# Nanobody substitutions against a PqqD family protein

The nanobody covers a patch where the target's strands lie beside its helices, with lysines on the strands and several nonpolar side chains on the helices. The target is a PqqD family protein from Candidatus Portnoybacteria. All structures and binding effects here are computed predictions, not measurements.

Target sequence: MEKLNSIYRKNPTVVTKKIGDRIIIVPTQQQTNDFESVFSLNDMAAGIWVMIDGQTPLSTIKERIFQTFDVAPKQAHKDLTDFVLRLKGLNMILLC

Starting nanobody: EVQLVESGGGLVQAGGSLRLSCVASGIISDDTIMAWYRQPPGNERDWVATIFGDIAFYADSVKGRFTVSRDNAKNTLYLQMNSLEPEDTATYYCWDDNENIWGQGTLVTVSS

Predicted starting complex, target first:
């Protein structure tokens, strides 16, 4: 389980774009012809991504998500934890 | 090289309104994540609002009273503050996530 006092920053190689009403994140392309690492974020995931800023602990991000999205605290915790673990596994965020 | 300059702070009576501006020396766009923070005297810096594209997030303490917006043509981030209360007294800071920089702050004092 990821510690909530941890602070992450976005990997500077990841590009954030708004396309239509969706937010996507794209790792720096190191393959010549592959766009399969494009991730379309739902509203909550986009909120989490936006708030990962290299200075805000995950516990604080969870509180902001709870304030912004009218969700149960247990669900906010699960959604944050699951998404952070996925981003770590894909090297899209870096532990400070 | 990139700098953020806040302005628009001042003394205002409770119930009043102010609009803060943050001018970036670099280009801001719909892809720029920007935020407002505030630091009350003698206290920690508190998050106020974050904007990305047309998506905005607000602290509970300011929802319904404050609106963050951006004018990309002017490289300017705004904070419209309505129904101000003495508890809103603070130095307000602009933050640019893409450049990892803060502005120098603008002081807002709300008198009762």
């Amino acid at each position: 389980m990821e510690k909530l006092n941890s602070i992450y920053r976005k990997n500077p190689t990841v590009v954030t774009k708004k396309i239509g009403d969706r937010i996507i994140i794209v790792p720096t392309q190191q393959q010549t012809n592959d766009f399969e690492s494009v991730f379309s974020l739902n509203d909550m995931a986009a909120g989490i991504w936006v708030m990962i800023d290299g200075q805000t602990p995950l516990s604080t991000i969870k509180e902001r998500i709870f304030q912004t999205f009218d969700v149960a605290p247990k669900q906010a915790h699960k959604d944050l934890t699951d998404f952070v673990l996925r981003l770590k596994g894909l090297n899209m965020i870096l532990l400070c | 090289e990139v700098q953020l300059v806040e302005s628009g702070g001042g003394l205002v009576q409770a119930g009043g309104s102010l609009r803060l501006s943050c001018v970036a020396s670099g280009i801001i766009s719909d892809d720029t994540i920007m935020a407002w923070y505030r630091q009350p005297p003698g206290n920690e810096r508190d998050w106020v609002a974050t904007i990305f594209g047309d998506i905005a997030f607000y602290a509970d303490s300011v929802k319904g009273r404050f609106t963050v917006s951006r004018d990309n043509a002017k490289n300017t981030l705004y904070l419209q503050m309505n129904s101000l209360e003495p508890e809103d007294t603070a130095t307000y800071y602009c933050w640019d996530d893409n450049e990892n920089i803060w502005g120098q702050g603008t002081l807002v004092t709300v008198s009762s």

Numbering is sequential along each chain and follows no antibody scheme. Each trial makes its substitutions in the nanobody, starting from the best design so far, and is judged against that design. Substitutions carry forward only where stated.

## CDR2 across the strands and helices

Trial 1 makes Phe52Leu, where the phenylalanine rests against target Thr16, Ile23 and Val50. The prediction is a better binder, and Leu52 is kept. Leucine holds the same partners, while binder Thr50 gains target Val50 and binder Trp95 loses target Gln55. The smaller side chain may let the loop settle closer.

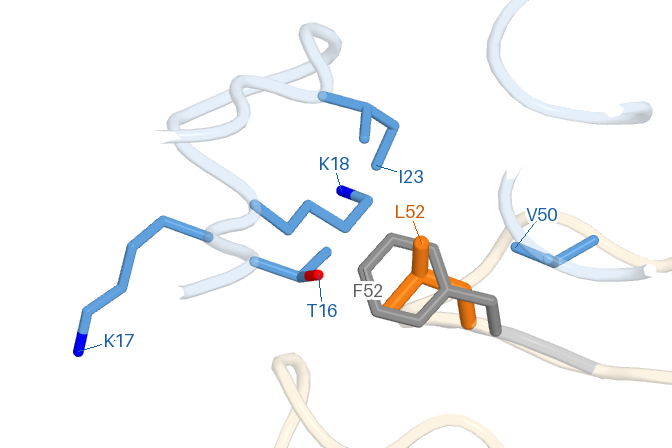
Phe52Leu, with the old side chain gray, the new one orange, and target residues including Thr16, Ile23 and Val50 blue. Throughout, dashed lines are the polar contacts of just the one model drawn; the text goes by what most predictions agree on, which may be fewer bonds.

Trial 2, Phe57Leu, replaces a ring spanning target Gly47, Val50, Met51, Thr68 and Phe69. After this substitution, the binder is expected to lose affinity. Leucine reaches only Met51 and Thr68, and binder Ile55 leaves target Lys18. Thinner coverage of the helices may be the cost in this design.

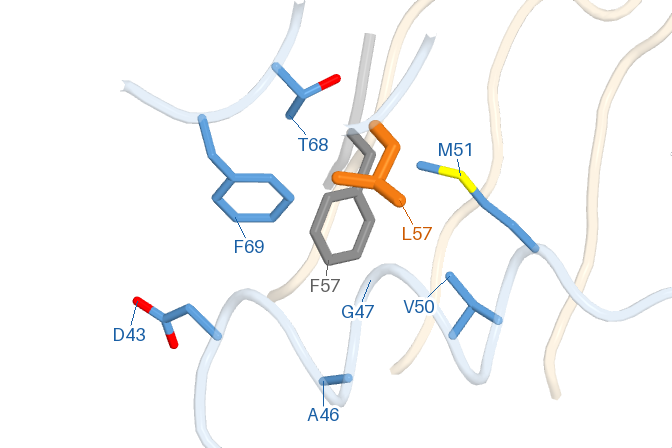
Phe57Leu beside target Gly47, Val50, Met51, Thr68 and Phe69.

Trial 3, Asp54Trp, replaces an aspartate that forms a salt bridge with target Lys18. With tryptophan in place, predicted binding is weaker than for the best design so far. The variant cannot be placed reliably. Possibly the loop, as it stands, offers nothing to offset the lost charge pair.

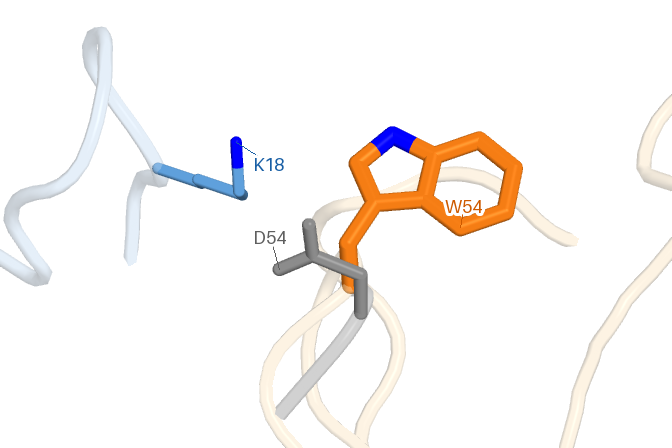
Asp54Trp beside target Lys18.

## CDR1 and CDR2 along the lysine-bearing strand

Trial 4 makes Asp31Trp in CDR1. The aspartate lies against target Lys17, pairs with its charge and hydrogen-bonds to the backbone of target Lys18. The modelled result is a far worse binder. No dependable pose emerges, but a bulky, neutral ring is an unlikely stand-in for those polar interactions.

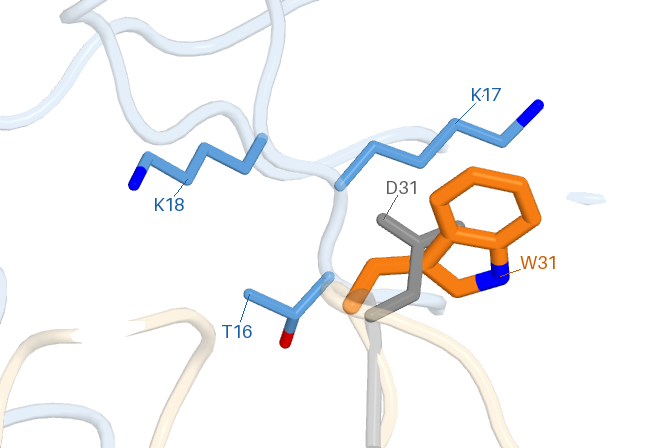
Asp31Trp beside target Thr16, Lys17 and Lys18.

Trial 5 is Gly53Ala+Ile55Leu. The glycine only grazes target Lys18, and the isoleucine contacts target Lys18 and Ile23. The pair brings a predicted gain in affinity, and both are kept. Binder Ala53 now rests on Lys18, while Leu55 brushes target Ile23, Asp43 and Ala46. The added methyl may improve packing or steady the loop, though neither substitution is tested alone.

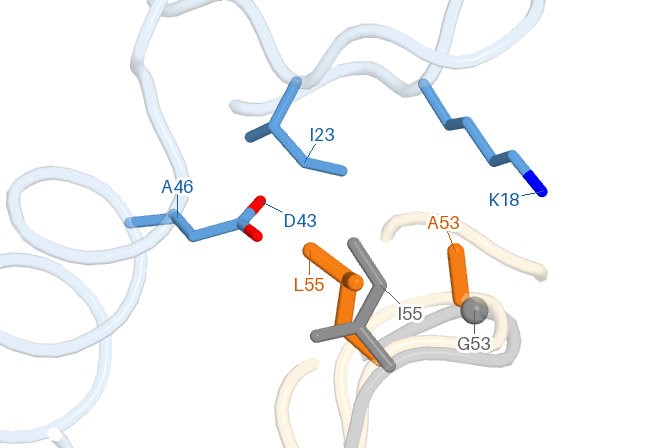
Gly53Ala+Ile55Leu with target Lys18, Ile23, Asp43 and Ala46.

Trial 6 is Asp31Asn+Asn100Thr. Binder Asp31 is salt-bridged to target Lys17, whereas Asn100 in CDR3 has no lasting target contact. With both in place, computed binding is much weaker. Asn31 touches target Thr16 and Lys17 without the salt bridge, Thr100 still has no partner, and binder Lys63 loses its hydrogen bond to the backbone of target Gln67. The missing charge is the likeliest cause, although Thr100 may contribute.

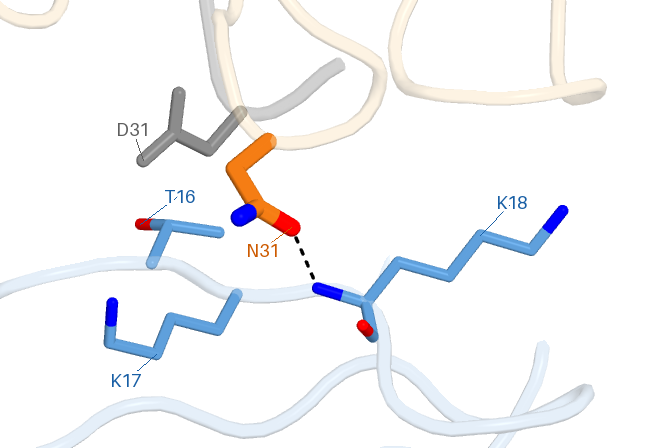
Asp31Asn beside target Thr16, Lys17 and Lys18.

## Target Lys10 and the helical face

Trial 7, Asp97Arg, changes the CDR3 residue that forms a salt bridge with target Lys10. The prediction is a far worse binder. Its position on the target is uncertain, but repulsion between arginine and lysine is a plausible explanation.

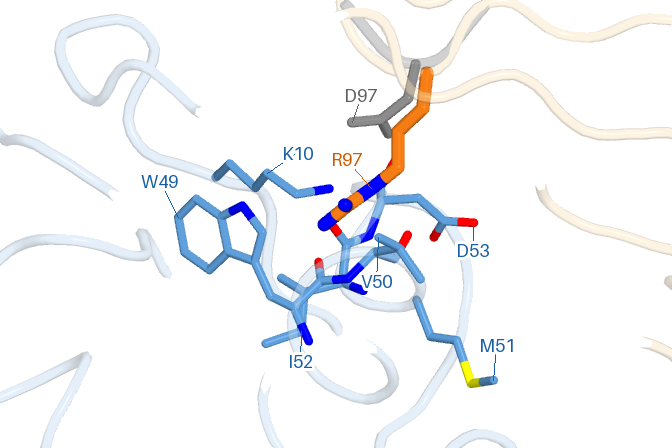
Asp97Arg overlaid on the earlier pose, near target Lys10 and Asp53.

Trial 8, Ile33Trp+Asp97Val, replaces an isoleucine touching target Val50 and the aspartate paired with target Lys10. After these substitutions, a large loss in affinity is expected. No reliable pose is found. Crowding near Val50, loss of the salt bridge, or both could be responsible.

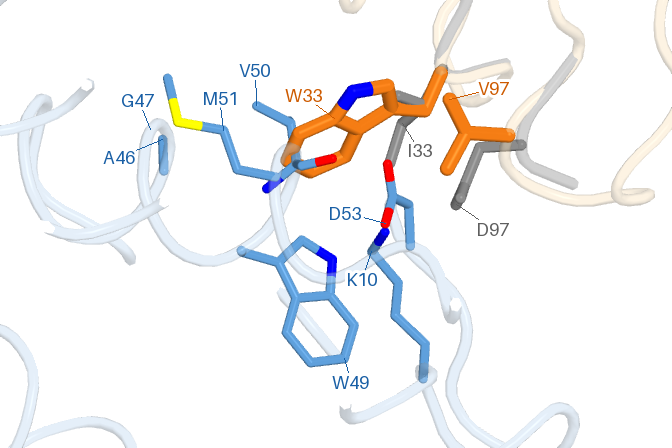
Ile33Trp+Asp97Val overlaid on the earlier pose, near target Lys10, Trp49 and Val50.

Trial 9 is Leu55Gln+Phe57Asp. The leucine lightly contacts target Ile23, Asp43 and Ala46, and the phenylalanine covers target Gly47, Val50, Met51 and Phe69. With this pair, predicted binding is far weaker. The new contacts are uncertain. Burying a charge against nonpolar helix residues is probably costly, but the glutamine's share is unknown.

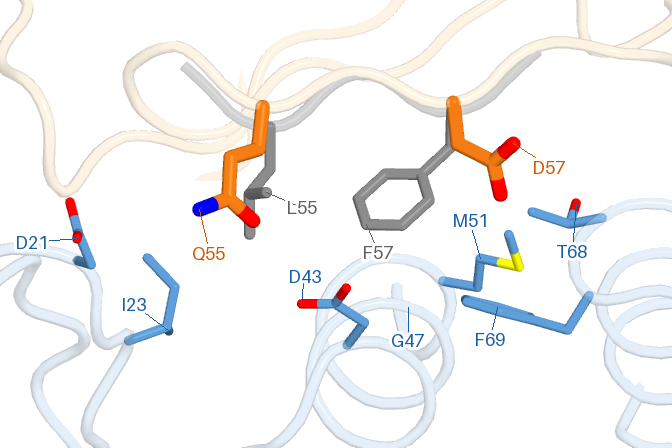
Leu55Gln+Phe57Asp overlaid on the earlier pose, near target Ile23, Met51 and Phe69.

## Around target Lys18

Trial 10 makes Asp54Trp, now between binder Ala53 and Leu55. The aspartate being replaced still pairs with target Lys18. The computed result is a better binder, and Trp54 is kept. Its ring spreads over target Lys18, Asp21, Arg22 and Ile23. The same substitution does worse in trial 3, and only its two neighbours have changed since, so they probably help the ring find packing that outweighs the salt bridge.

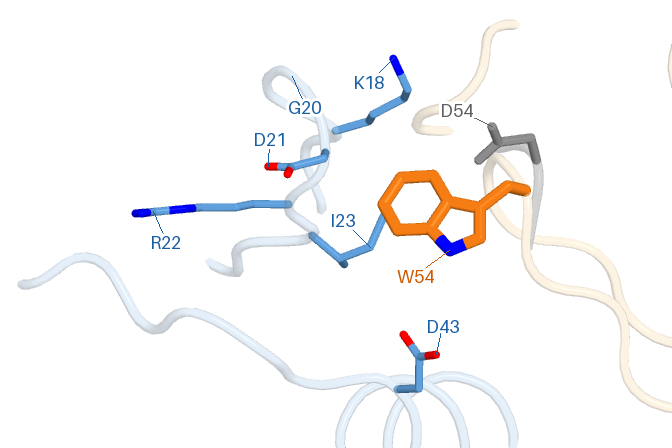
Asp54Trp with target Lys18, Asp21, Arg22 and Ile23.

Trial 11, Asp30Arg, changes a CDR1 aspartate that lies against target Lys18 in a salt bridge. Afterwards, the binder shows a steep drop in predicted affinity. The model settles on no clear pose. Reversing the charge presumably turns attraction into repulsion.

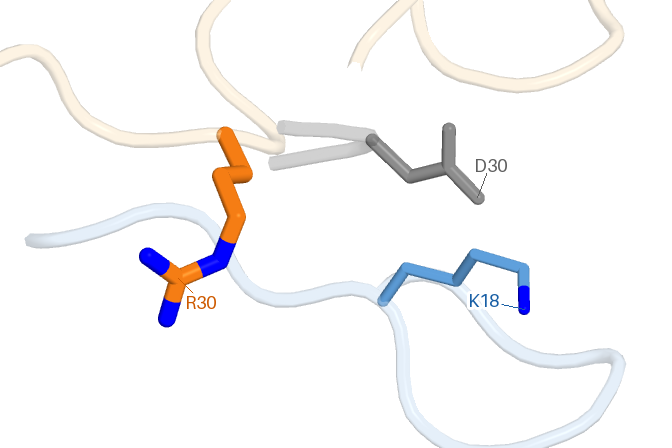
Asp30Arg overlaid on the earlier pose, near target Lys18.

## Target Val50 and Met51

Trial 12, Ile33Tyr, replaces the isoleucine resting on target Val50. With tyrosine there, modelled binding is much weaker. The complex is too uncertain to give contacts. A large aromatic ring may not fit, which would also agree with the tryptophan in trial 8.

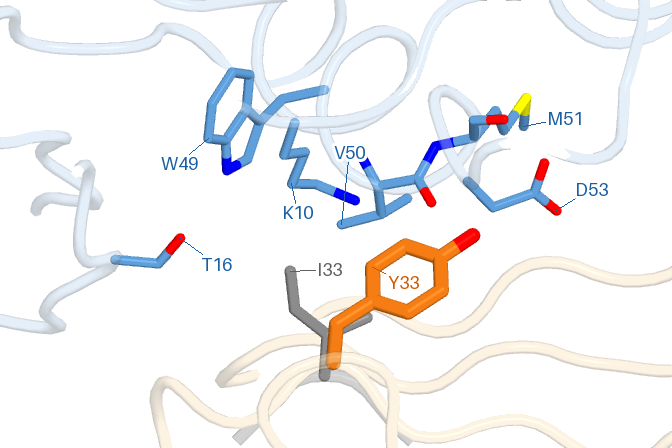
Ile33Tyr overlaid on the earlier pose, near target Thr16, Trp49 and Val50.

Trial 13 is Ala56Ile+Phe57Leu. The alanine has no regular target partner, while the phenylalanine spans target Gly47, Val50, Met51, Thr68 and Phe69. The prediction is a better binder, and both carry forward. Ile56 also lacks a stable contact, Leu57 retains only Met51, and binder Leu55 settles onto target Ala46. These contacts do not readily explain the gain. Since Phe57Leu alone does worse in trial 2, Ile56 or the intervening loop changes may make the difference.

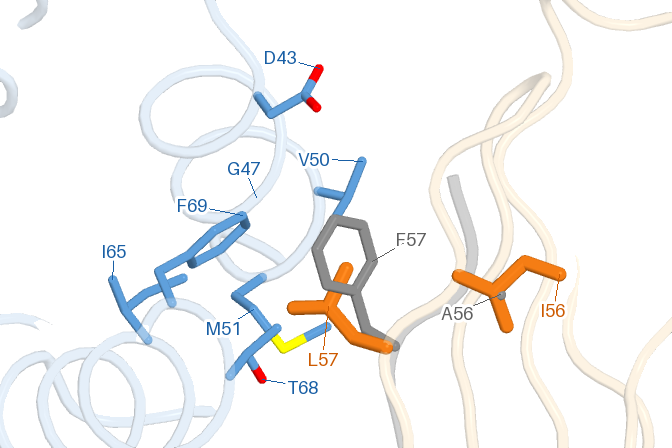
Ala56Ile+Phe57Leu with target Val50, Met51, Thr68 and Phe69.

## The Lys17 and Lys18 edge of the target

Trial 14, Asp30Gln+Ala53Phe, alters two residues touching target Lys18, the aspartate through a salt bridge as well. After the pair, affinity is predicted to fall sharply. No trustworthy pose results. The lost charge and the added bulk are both plausible causes.

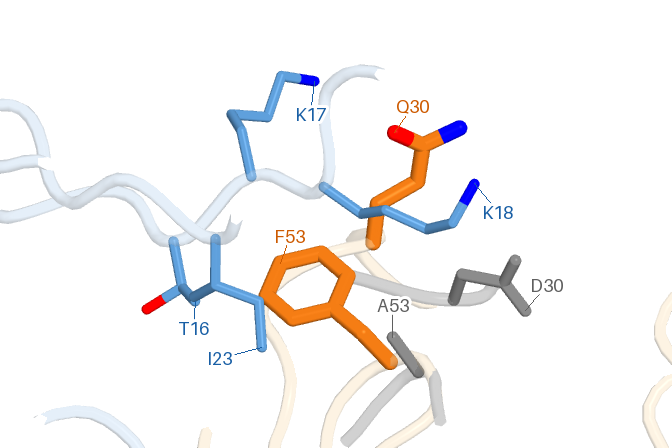
Asp30Gln+Ala53Phe overlaid on the earlier pose, near target Lys17, Lys18 and Ile23.

Trial 15, Asp31Leu, replaces the aspartate that pairs with target Lys17 and hydrogen-bonds to the Lys18 backbone. With leucine in place, computed binding is far weaker. Leucine touches target Thr16, Lys17 and Lys18 but makes neither polar interaction. Binder Asp30 and Ala53 lose their packing against Lys18, although Leu57 gains target Phe69. Together with trials 4 and 6, this suggests that contact alone cannot replace the carboxylate.

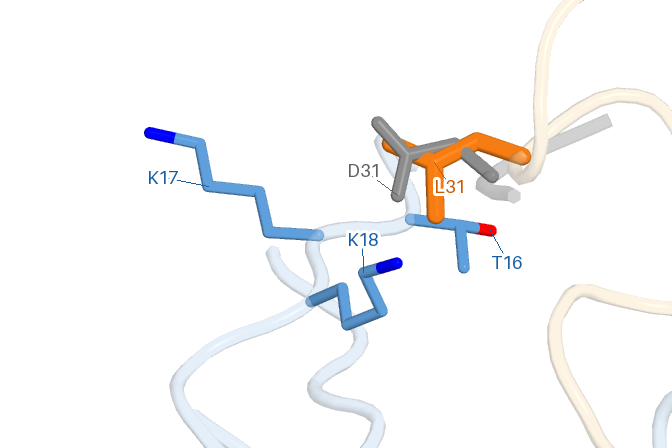
Asp31Leu beside target Thr16, Lys17 and Lys18.

## The nonpolar centre and its rim

Trial 16, Thr50Pro, changes a binder threonine lying against target Val50 and Met51. The modelled result is a far worse binder. Proline keeps only Val50, though binder Leu57 gains target Val50 and Phe69, and binder Asp46 forms a salt bridge with target Arg64. The contacts do not account for so large a loss. Proline lacks a backbone NH and may distort the strand leading into the loop.

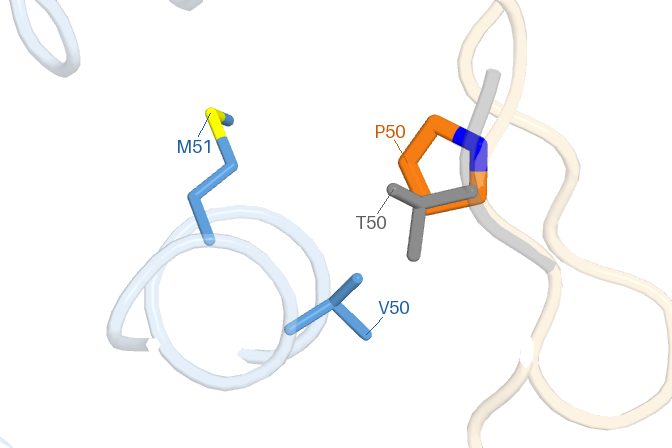
Thr50Pro beside target Val50 and Met51.

Trial 17, Ala53Gln, lengthens a side chain resting on target Lys18. After this substitution, the binder is expected to lose much of its affinity. Glutamine reaches target Lys18 and Ile23, but binder Asp30 loses both its packing and its salt bridge with Lys18. The longer side chain appears to displace a more valuable interaction.

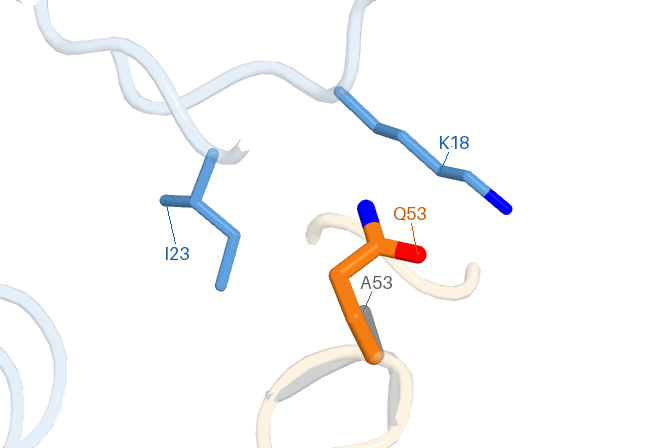
Ala53Gln beside target Lys18 and Ile23.

Trial 18 is Ile33Arg+Trp54Arg. The isoleucine contacts target Val50, while the tryptophan covers target Lys18, Asp21, Arg22 and Ile23 and hydrogen-bonds to target Asp43. With both arginines in place, predicted binding is much weaker. The variant has no well-defined pose. Either arginine could sacrifice nonpolar packing while adding positive charge near the target's lysines.

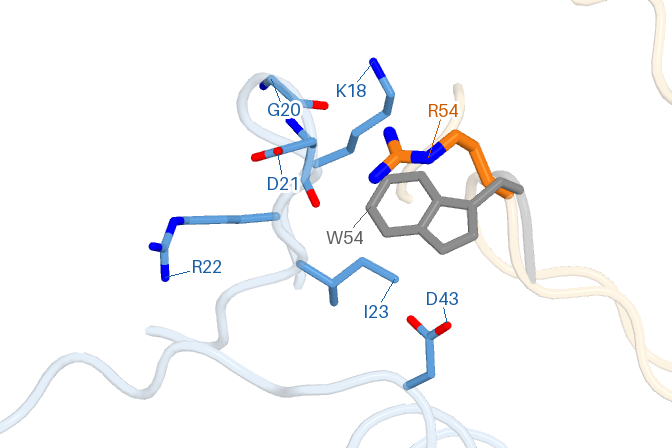
Trp54Arg overlaid on the earlier pose, near target Lys18, Asp21, Arg22 and Asp43.

Trial 19, Asp30Tyr+Leu57Ile, replaces the aspartate paired with target Lys18 and the leucine touching target Met51. The pair brings a large computed loss in affinity. The new contacts cannot be assigned. Loss of the salt bridge would fit trials 11, 14 and 17, but isoleucine's different branching may also matter.

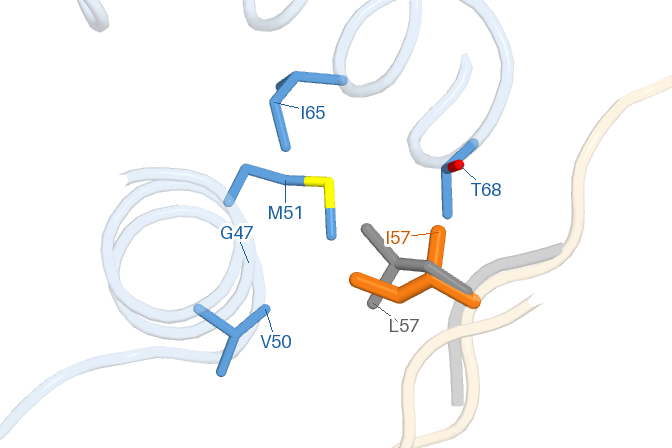
Leu57Ile overlaid on the earlier pose, near target Val50, Met51 and Thr68.

## The whole interface

The best design overall comes from trial 13 and carries Phe52Leu+Gly53Ala+Asp54Trp+Ile55Leu+Ala56Ile+Phe57Leu, all in CDR2. It is predicted to bind far better than the starting nanobody, with moderate confidence in the modelled interface.

Final nanobody: EVQLVESGGGLVQAGGSLRLSCVASGIISDDTIMAWYRQPPGNERDWVATILAWLILYADSVKGRFTVSRDNAKNTLYLQMNSLEPEDTATYYCWDDNENIWGQGTLVTVSS

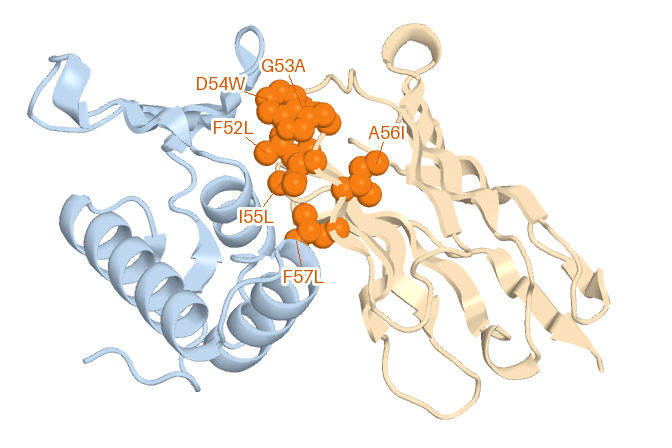
The final complex, with the target pale blue, the binder pale orange and the side chains that differ from the start as orange spheres.

The predictions favor acidic side chains facing the target's lysines: binder Asp30 with Lys18, Asp31 with Lys17, and Asp97 with Lys10. Over target Ile23, Val50 and Met51, they favor uncharged side chains of moderate size, namely binder Ile33, Thr50 and Leu52. The framework adds contacts that no trial tests directly, including binder Trp47 on target Met51 and Arg64, and binder Asp60 on target Gln67.

In CDR2, the favored arrangement is a small alanine at 53, a broad tryptophan at 54 and nonpolar residues at 55 to 57. These are best treated as a set, because Trp54 and Leu57 each lower predicted affinity in an earlier version of the loop.

The predictions argue against removing or reversing the charges at binder positions 30, 31 and 97, and against bulky residues at 33 or 53 and proline at 50. On the weaker evidence of paired substitutions, they also disfavor arginine at 33 or 54 and polar replacements at 55 and 57.